The target was a RING-type E3 ubiquitin transferase from Pentapetalae.

Target sequence: MNNPGTLATKQVGEKGLSVSELEKLPKVTGKELLLGTDCAVCLEEVGAEQPARMVPGCNHGFHLECADTWLSEHPICPVCRAKLEPMLFDPSDVNP

Starting nanobody, numbered sequentially along the chain: EVQLVESGGGLVQPGGSLRLSCAASDYTFEYYNMGWYRQAPGKGREFVAAISFADYTKYADSVKGRFTISRDNSKNTVYLQMNSLRAEDTAVYYCAALDNYTLRPAYWGQGTQVTVSS

Computed backbone of the complex, before any changes:
């Protein structure tokens, strides 16, 4: 049984965000999530006061730990599957 | 478009076990959140269990500790292991692929009958 986050046959060649890159992404709370409070990573609601991550550009939101765990292995939004390369330049510029 | 085919249903005695399988036709299966729902006669369709693309799981209270959802992305398949079955578990069981934004079913299988009877 292969347990490392993704199927073992598909992990080669993908690189996630570093800790320093993750720290540049917007950190909010659940009450600040714009599109909804359900976390697609863990299937549970993000409570109003729980730490959350909102992906710049698409504004999809997740629990902080859920987003950071996923993005550390897969540099793509869990909802829309967009690669986050553009978001690493300046996450603050993606606000409407 | 995702096509889903359930199998593994049948007649089983109370206390018995069944394992349901759901095969998906979509090569992007590994990115879908997946779920099992059931519909007993005369009732609405109700949530049973879900598994995220990151292998997190969620269960209805009525099945916690008895049912286990799992997935095998190399086979594009999600499973529901059902143990300690009760008459109240009798239903048509449906596999669903969830919309990752709304977390609601977007695609359904045709269902497989599970009957728990002595």
């Amino acid at each position: 049984m292969n347990n490392p986050g993704t199927l073992a046959t598909k992990q080669v060649g993908e690189k996630g965000l570093s800790v320093s890159e993750l720290e540049k992404l917007p950190k909010v709370t659940g009450k600040e999530l714009l599109l909804g409070t359900d976390c697609a990573v863990c299937l549970e609601e993000v409570g109003a006061e729980q730490p959350a991550r909102m992906v710049p550009g698409c504004n999809h939101g997740f629990h902080l730990e859920c987003a950071d765990t996923w993005l550390s292995e897969h540099p793509i939004c869990p909802v829309c599957r967009a690669k986050l390369e553009p978001m690493l330049f300046d996450p603050s510029d993606v606000n409407p | 478009e995702v096509q889903l085919v359930e199998s593994g249903g049948g007649l089983v005695q109370p206390g018995g076990s069944l394992r349901l399988s759901c095969a998906a036709s979509d090569y992007t299966f590994e990115y879908y959140n997946m779920g099992w729902y059931r519909q007993a006669p005369g009732k609405g369709r109700e949530f049973v269990a879900a598994i995220s693309f990151a292998d997190y799981t969620k269960y209805a209270d009525s099945v916690k500790g008895r049912f286990t959802i799992s997935r095998d992305n190399s086979k594009n398949t999600v499973y529901l292991q059902m143990n300690s079955l009760r008459a109240e578990d009798t239903a048509v069981y449906y596999c669903a692929a969830l919309d990752n934004y709304t977390l609601r079913p977007a695609y359904w299988g045709q269902g497989t009958q599970v009957t728990v009877s002595s």

All structures and outcomes here were computed predictions about the binding interface, and none was measured.

## Design 1: positions 52 and 101

With p.Ser52Ile and p.Tyr101Leu, the nanobody was predicted to bind far worse than the starting design. Its Ser52 (CDR2) had hydrogen-bonded to the backbone of target Val41 and packed against Leu43. Its Tyr101 (CDR3) had hydrogen-bonded to the backbone of target Leu35 and lain against Leu35, His60 and Val79. Neither replacement had a hydroxyl to keep those bonds, and no reliable complex emerged.

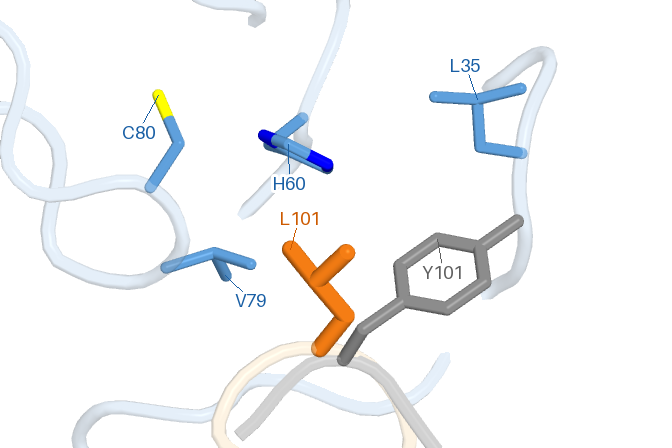
Close-up of p.Tyr101Leu, overlaid on the earlier pose near target Leu35, His60 and Val79, with the old side chain gray, the new one orange and target residues blue. Dashes in these pictures mark polar contacts in a single prediction; the discussion ignores those that don't recur across predictions.

## Design 2: positions 31, 52, 53 and 103

Together, p.Tyr31Asn, p.Ser52Asp, p.Phe53Tyr and p.Leu103Glu were predicted to be severely damaging. The nanobody could not be placed with confidence. Its Tyr31 (CDR1) had rested on target Ile76 and Arg81, Phe53 on Ala40, Val41, Trp70 and Pro78, and Leu103 on Asp38, Ala40 and Leu43. Adding polarity against this largely nonpolar surface, including an acid near Asp38, was a plausible cause.

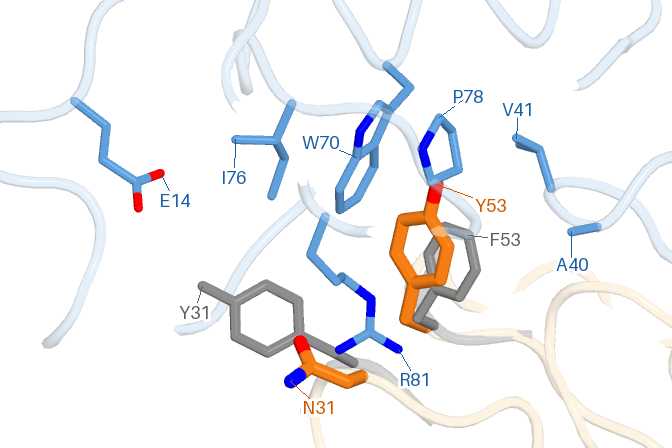
p.Phe53Tyr and p.Tyr31Asn overlaid on the earlier pose, near target Val41, Trp70, Ile76 and Arg81.

## Design 3: positions 28 and 102

After p.Thr28Asp and p.Thr102Asn, predicted affinity was higher, and this design became the running best. In CDR1, Thr28 had made no lasting contact, whereas Asp28 formed a salt bridge with target Arg81. The binder's Tyr31 lost its backbone hydrogen bond to that arginine, and position 102 only grazed target Asp38 before and after. The charge pair was the likelier source of the gain, though neither mutation was tried alone.

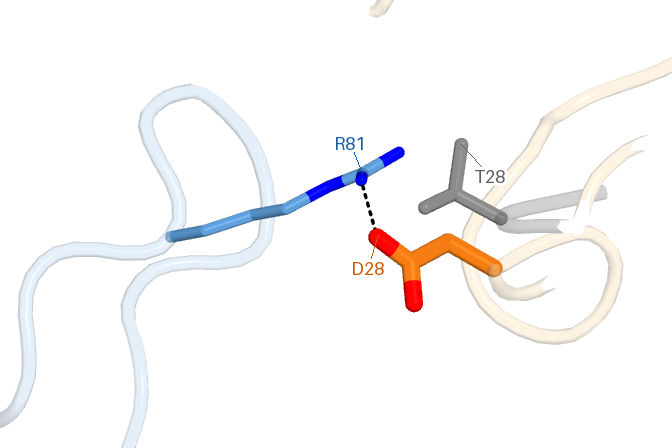
Close-up of p.Thr28Asp with target Arg81.

## Design 4: positions 51 to 54

The CDR2 mutations p.Ile51Met, p.Ser52Tyr, p.Phe53Gly and p.Ala54His gave a design predicted to bind much worse than the running best. No dependable pose was found. Binder Ile51 and Ala54 had been marginal contacts, so suspicion fell on the bulky ring replacing Ser52 and the removal of the side chain covering target Trp70 and Pro78.

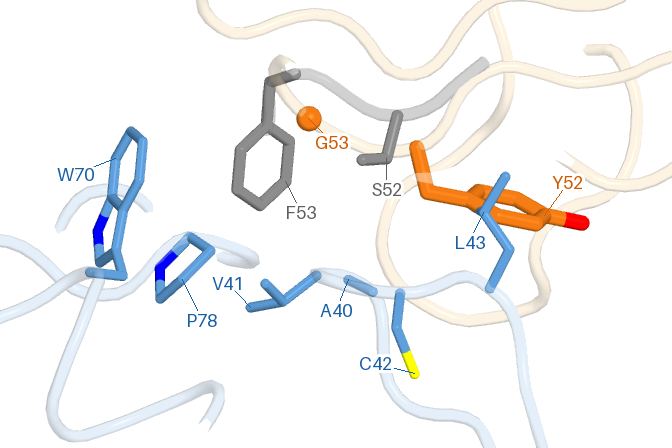
p.Phe53Gly and p.Ser52Tyr overlaid on the earlier pose, near target Val41, Leu43, Trp70 and Pro78.

## Design 5: positions 52, 56, 101 and 103

Predicted affinity was far lower with p.Ser52Ala, p.Tyr56Glu, p.Tyr101Phe and p.Leu103Phe. The binder lost its hydrogen-bonding hydroxyls at 52 and 101, and an acid replaced the Tyr56 ring that had lain on target Val41 and Cys42. Without a trustworthy complex, these effects could not be separated.

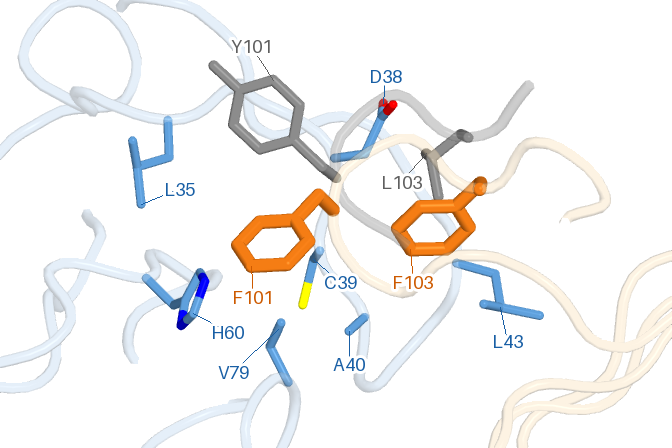
p.Tyr101Phe and p.Leu103Phe near target Leu35, Asp38, Leu43, His60 and Val79.

## Design 6: position 101

On its own, p.Tyr101Leu was predicted to be advantageous, and it joined Asp28 and Asn102 in the running best. Leucine kept the contact with target Val79 but gave up the tyrosine's packing on Leu35 and His60 and its hydrogen bond. Binder Leu103 also drew away from target Ala40. These losses did not explain the gain. The result did suggest that p.Ser52Ile had been the harmful mutation in design 1.

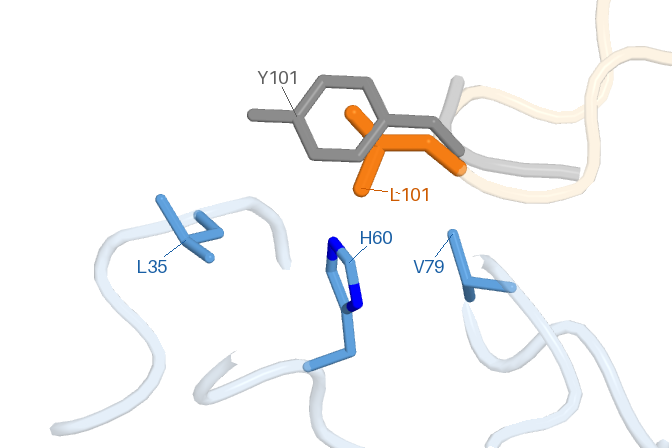
p.Tyr101Leu beside target Leu35, His60 and Val79.

## Design 7: positions 28, 55, 56 and 101

A design carrying p.Asp28Ile, p.Asp55Gly, p.Tyr56Ala and p.Leu101Tyr was predicted to bind far worse. Ile28 could not pair with target Arg81, Ala56 reached Cys42 but no longer Val41, and binder Tyr31 lost a contact it had acquired with Trp70. Position 55 stayed clear of the target. Tyr101 recovered its original contacts, which evidently did not compensate.

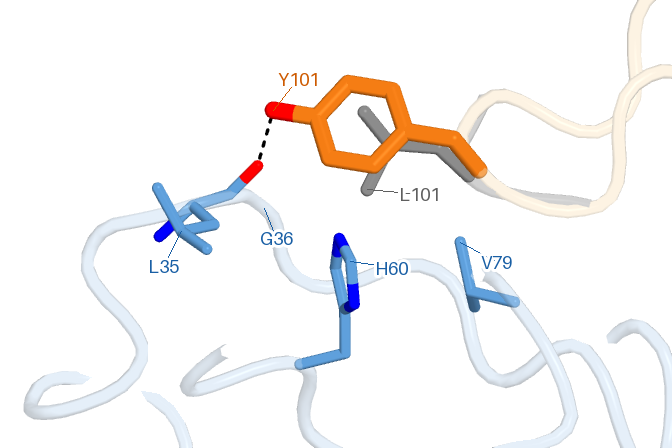
p.Leu101Tyr beside target Leu35, Gly36, His60 and Val79.

## Design 8: positions 28 and 53

The pair p.Asp28Tyr and p.Phe53Trp was predicted to be highly damaging. The docking arrangement became uncertain. Tyrosine removed the charge facing target Arg81, and tryptophan may have been too large for the site between target Val41, Trp70 and Pro78.

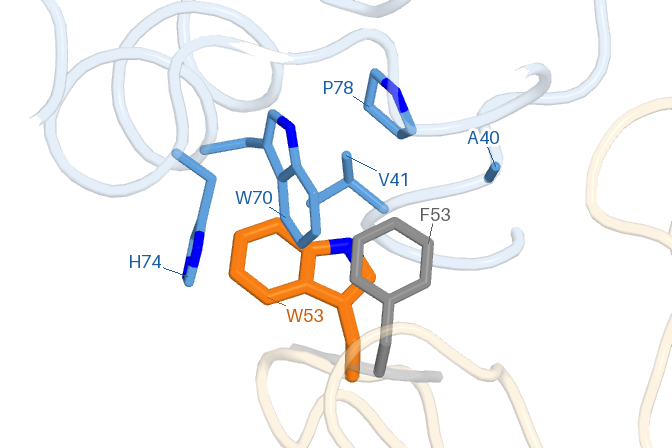
p.Phe53Trp near target Val41, Trp70, His74 and Pro78.

## Design 9: positions 30, 31, 52 and 54

With p.Glu30Ser, p.Tyr31Trp, p.Ser52Val and p.Ala54Leu, predicted affinity was much lower. Again no credible pose was obtained. Binder Glu30 had no persistent contact to lose. Valine at 52, however, could not donate the hydrogen bond to target Val41, and the larger side chains at 31 and 54 may have added crowding.

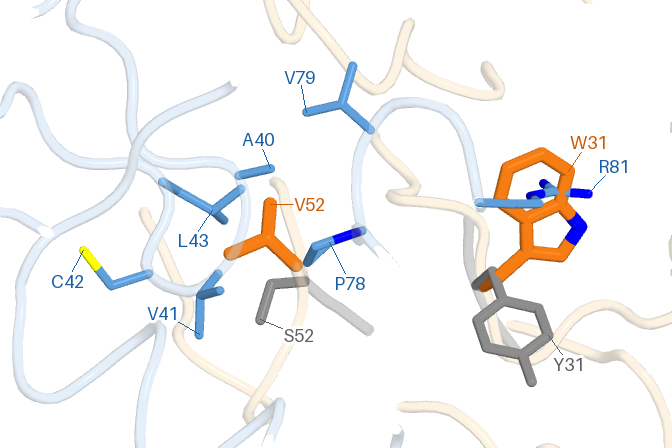
p.Tyr31Trp and p.Ser52Val overlaid on the earlier pose, near target Val41, Leu43 and Arg81.

## Design 10: positions 31 and 55

The mutations p.Tyr31Phe and p.Asp55Asn were predicted to be tolerated, with little change, and were not carried forward. Phe31 kept the packing on target Trp70 and Ile76 and also met Arg81, while position 55 remained out of contact. The tyrosine's hydroxyl therefore seemed dispensable.

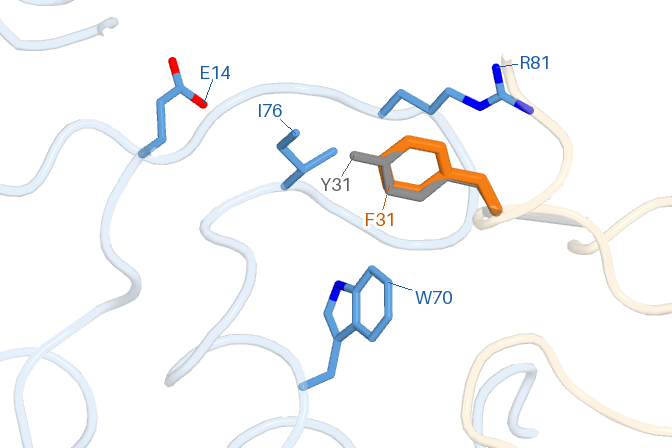
p.Tyr31Phe among target Glu14, Trp70, Ile76 and Arg81.

## Design 11: positions 28, 33, 54 and 101

Combining p.Asp28Ile, p.Asn33Ser, p.Ala54Val and p.Leu101Tyr was predicted to make binding far worse. The salt bridge to target Arg81 disappeared. In CDR1, Asn33 had hydrogen-bonded to the backbone of target Ala40 and packed on Leu43, but the shorter serine scarcely reached either. Binder Tyr31 left Trp70 and Ile76, though it regained its backbone bond to Arg81. New packing by Val54 on target Val41 and Trp70, and by Tyr101 on His60, apparently fell short of offsetting the losses.

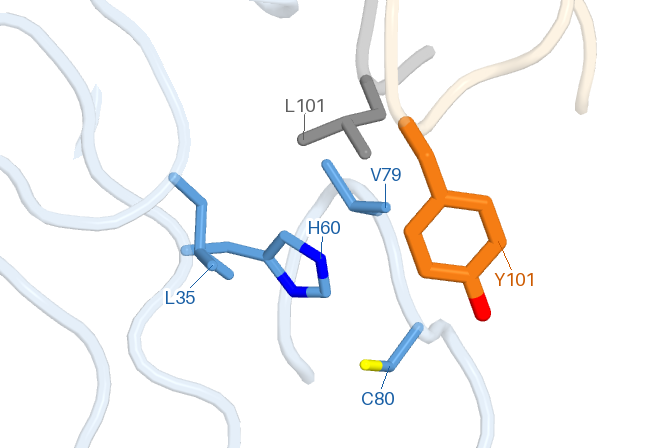
p.Leu101Tyr beside target Leu35, His60, Val79 and Cys80.

## Design 12: position 53

The single mutation p.Phe53Tyr was predicted to be severely damaging. Tyrosine touched the same target residues as phenylalanine (Ala40, Val41, Trp70 and Pro78), so the contacts alone did not account for this. The added hydroxyl probably fitted poorly in a nonpolar site, where it would shed water without gaining a partner.

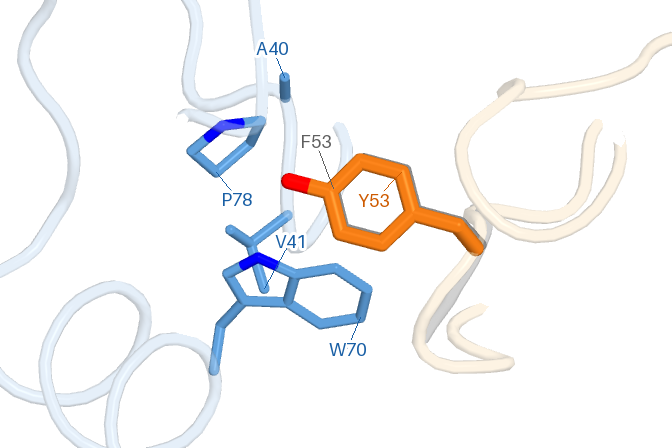
p.Phe53Tyr among target Ala40, Val41, Trp70 and Pro78.

## Design 13: positions 52 and 53

With p.Ser52Val and p.Phe53Val, the nanobody was predicted to bind much worse. It found no well-defined position on the target. Valine kept position 53 nonpolar but shortened its reach, and the Ser52 hydrogen bond was again forfeited, as in every earlier replacement of that serine.

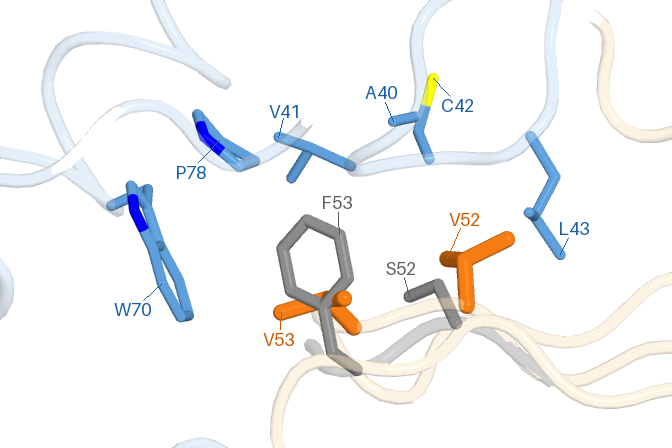
p.Phe53Val and p.Ser52Val overlaid on the earlier pose, near target Val41, Leu43, Trp70 and Pro78.

## Design 14: positions 28 and 102

Predicted affinity was lower after p.Asp28Leu and p.Asn102Phe. Leu28 merely brushed target Arg81, and Phe102 made only glancing contact with Leu35 and Asp38, although binder Leu103 returned to Ala40. The missing salt bridge was the most likely explanation.

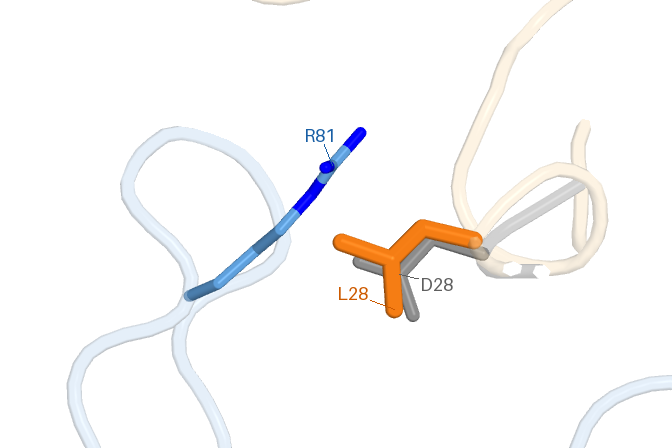
Close-up of p.Asp28Leu with target Arg81.

## Design 15: positions 31, 33, 53 and 102

The set p.Tyr31Phe, p.Asn33Asp, p.Phe53Ile and p.Asn102Thr was predicted to bind better and became the running best. Phe31 added packing on target Arg81. Asp33 lay against Ala40 and Leu43 without the asparagine's hydrogen bond, and Ile53 kept Trp70 and Pro78 while releasing Ala40 and Val41. The restored Thr102 stayed peripheral. Elsewhere, binder Lys58 formed a salt bridge with target Glu44. A slight resettling of CDR2 may have helped, but no single mutation could be credited.

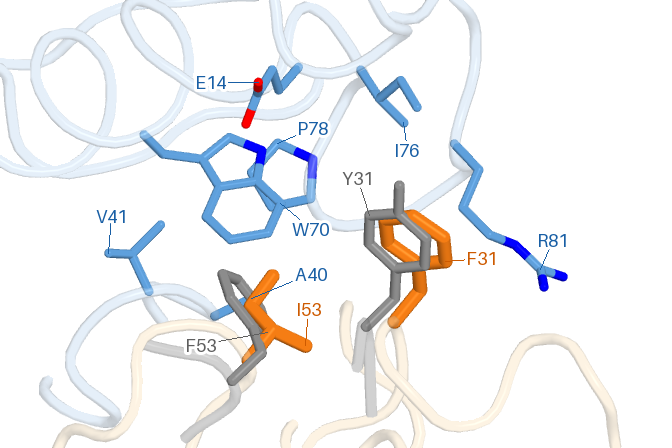
p.Tyr31Phe and p.Phe53Ile near target Val41, Trp70, Ile76, Pro78 and Arg81.

## Design 16: positions 32, 33, 101 and 103

Introducing p.Tyr32Ile, p.Asp33Ile, p.Leu101Phe and p.Leu103Lys left predicted affinity far lower. Positions 32 and 33 kept similar contacts, and Phe101 packed on target Leu35, His60 and Val79, which leucine had by then only skimmed. Lys103 lay on Ala40 and Leu43 and lost contact with Asp38 instead of pairing with it. Binder Asn100 lost its packing on Ala40 and Val79, suggesting that CDR3 had been displaced.

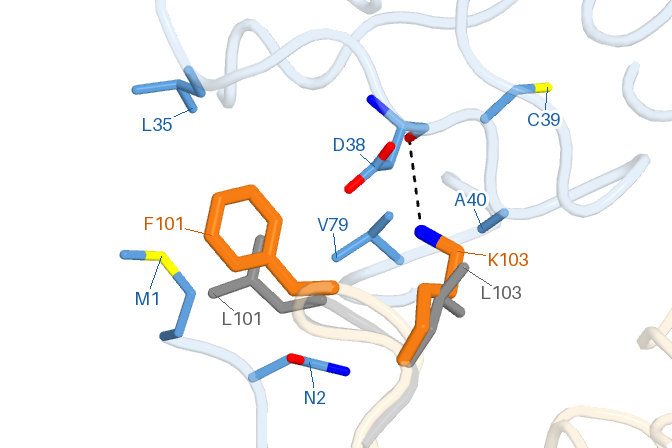
p.Leu103Lys and p.Leu101Phe, with the old binder overlaid on the new pose, near target Leu35, Asp38, Ala40 and Val79.

## The final design

Design 15 was the best overall, with a confidently modelled interface, and was predicted to bind far better than the start. It carried p.Thr28Asp, p.Tyr31Phe, p.Asn33Asp, p.Phe53Ile and p.Tyr101Leu.

Final sequence: EVQLVESGGGLVQPGGSLRLSCAASDYDFEFYDMGWYRQAPGKGREFVAAISIADYTKYADSVKGRFTISRDNSKNTVYLQMNSLRAEDTAVYYCAALDNLTLRPAYWGQGTQVTVSS

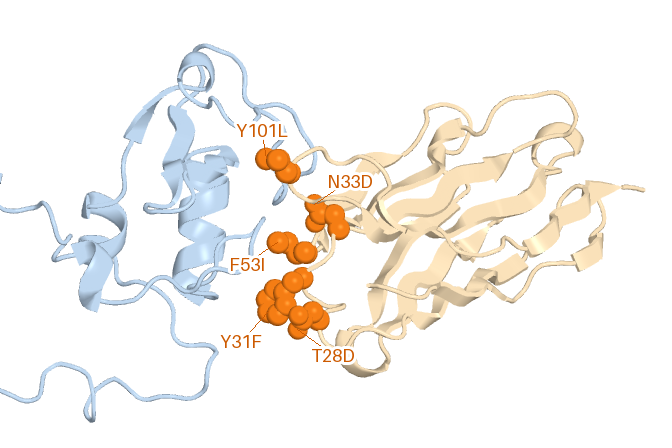
The whole final complex, with the target pale blue, the binder pale orange and side chains that differ from the start as orange spheres.

## What the target wanted

The predictions favored a largely nonpolar contact flanked by charge pairs: binder Asp28 with target Arg81, and Lys58 with Glu44. Between them, they favored an aromatic ring at 31 against Trp70 and Ile76, and a hydroxyl-free hydrophobe at 53, isoleucine or phenylalanine, against Trp70 and Pro78. Binder Ser52 and Asn100 hydrogen-bonded to the target backbone at Val41 and Pro78. The better designs also kept Tyr56 on target Val41 and Cys42, Leu103 on Asp38 and Leu43, and asparagine or aspartate at 33 beside Ala40. At 101, leucine was preferred to tyrosine despite touching less.

The clearest thing to avoid was tyrosine at 53. The predictions also went against replacing Ser52, removing the acid at 28, putting an aromatic ring back at 101 and placing a charge at 103, although those losses all came from designs with several mutations.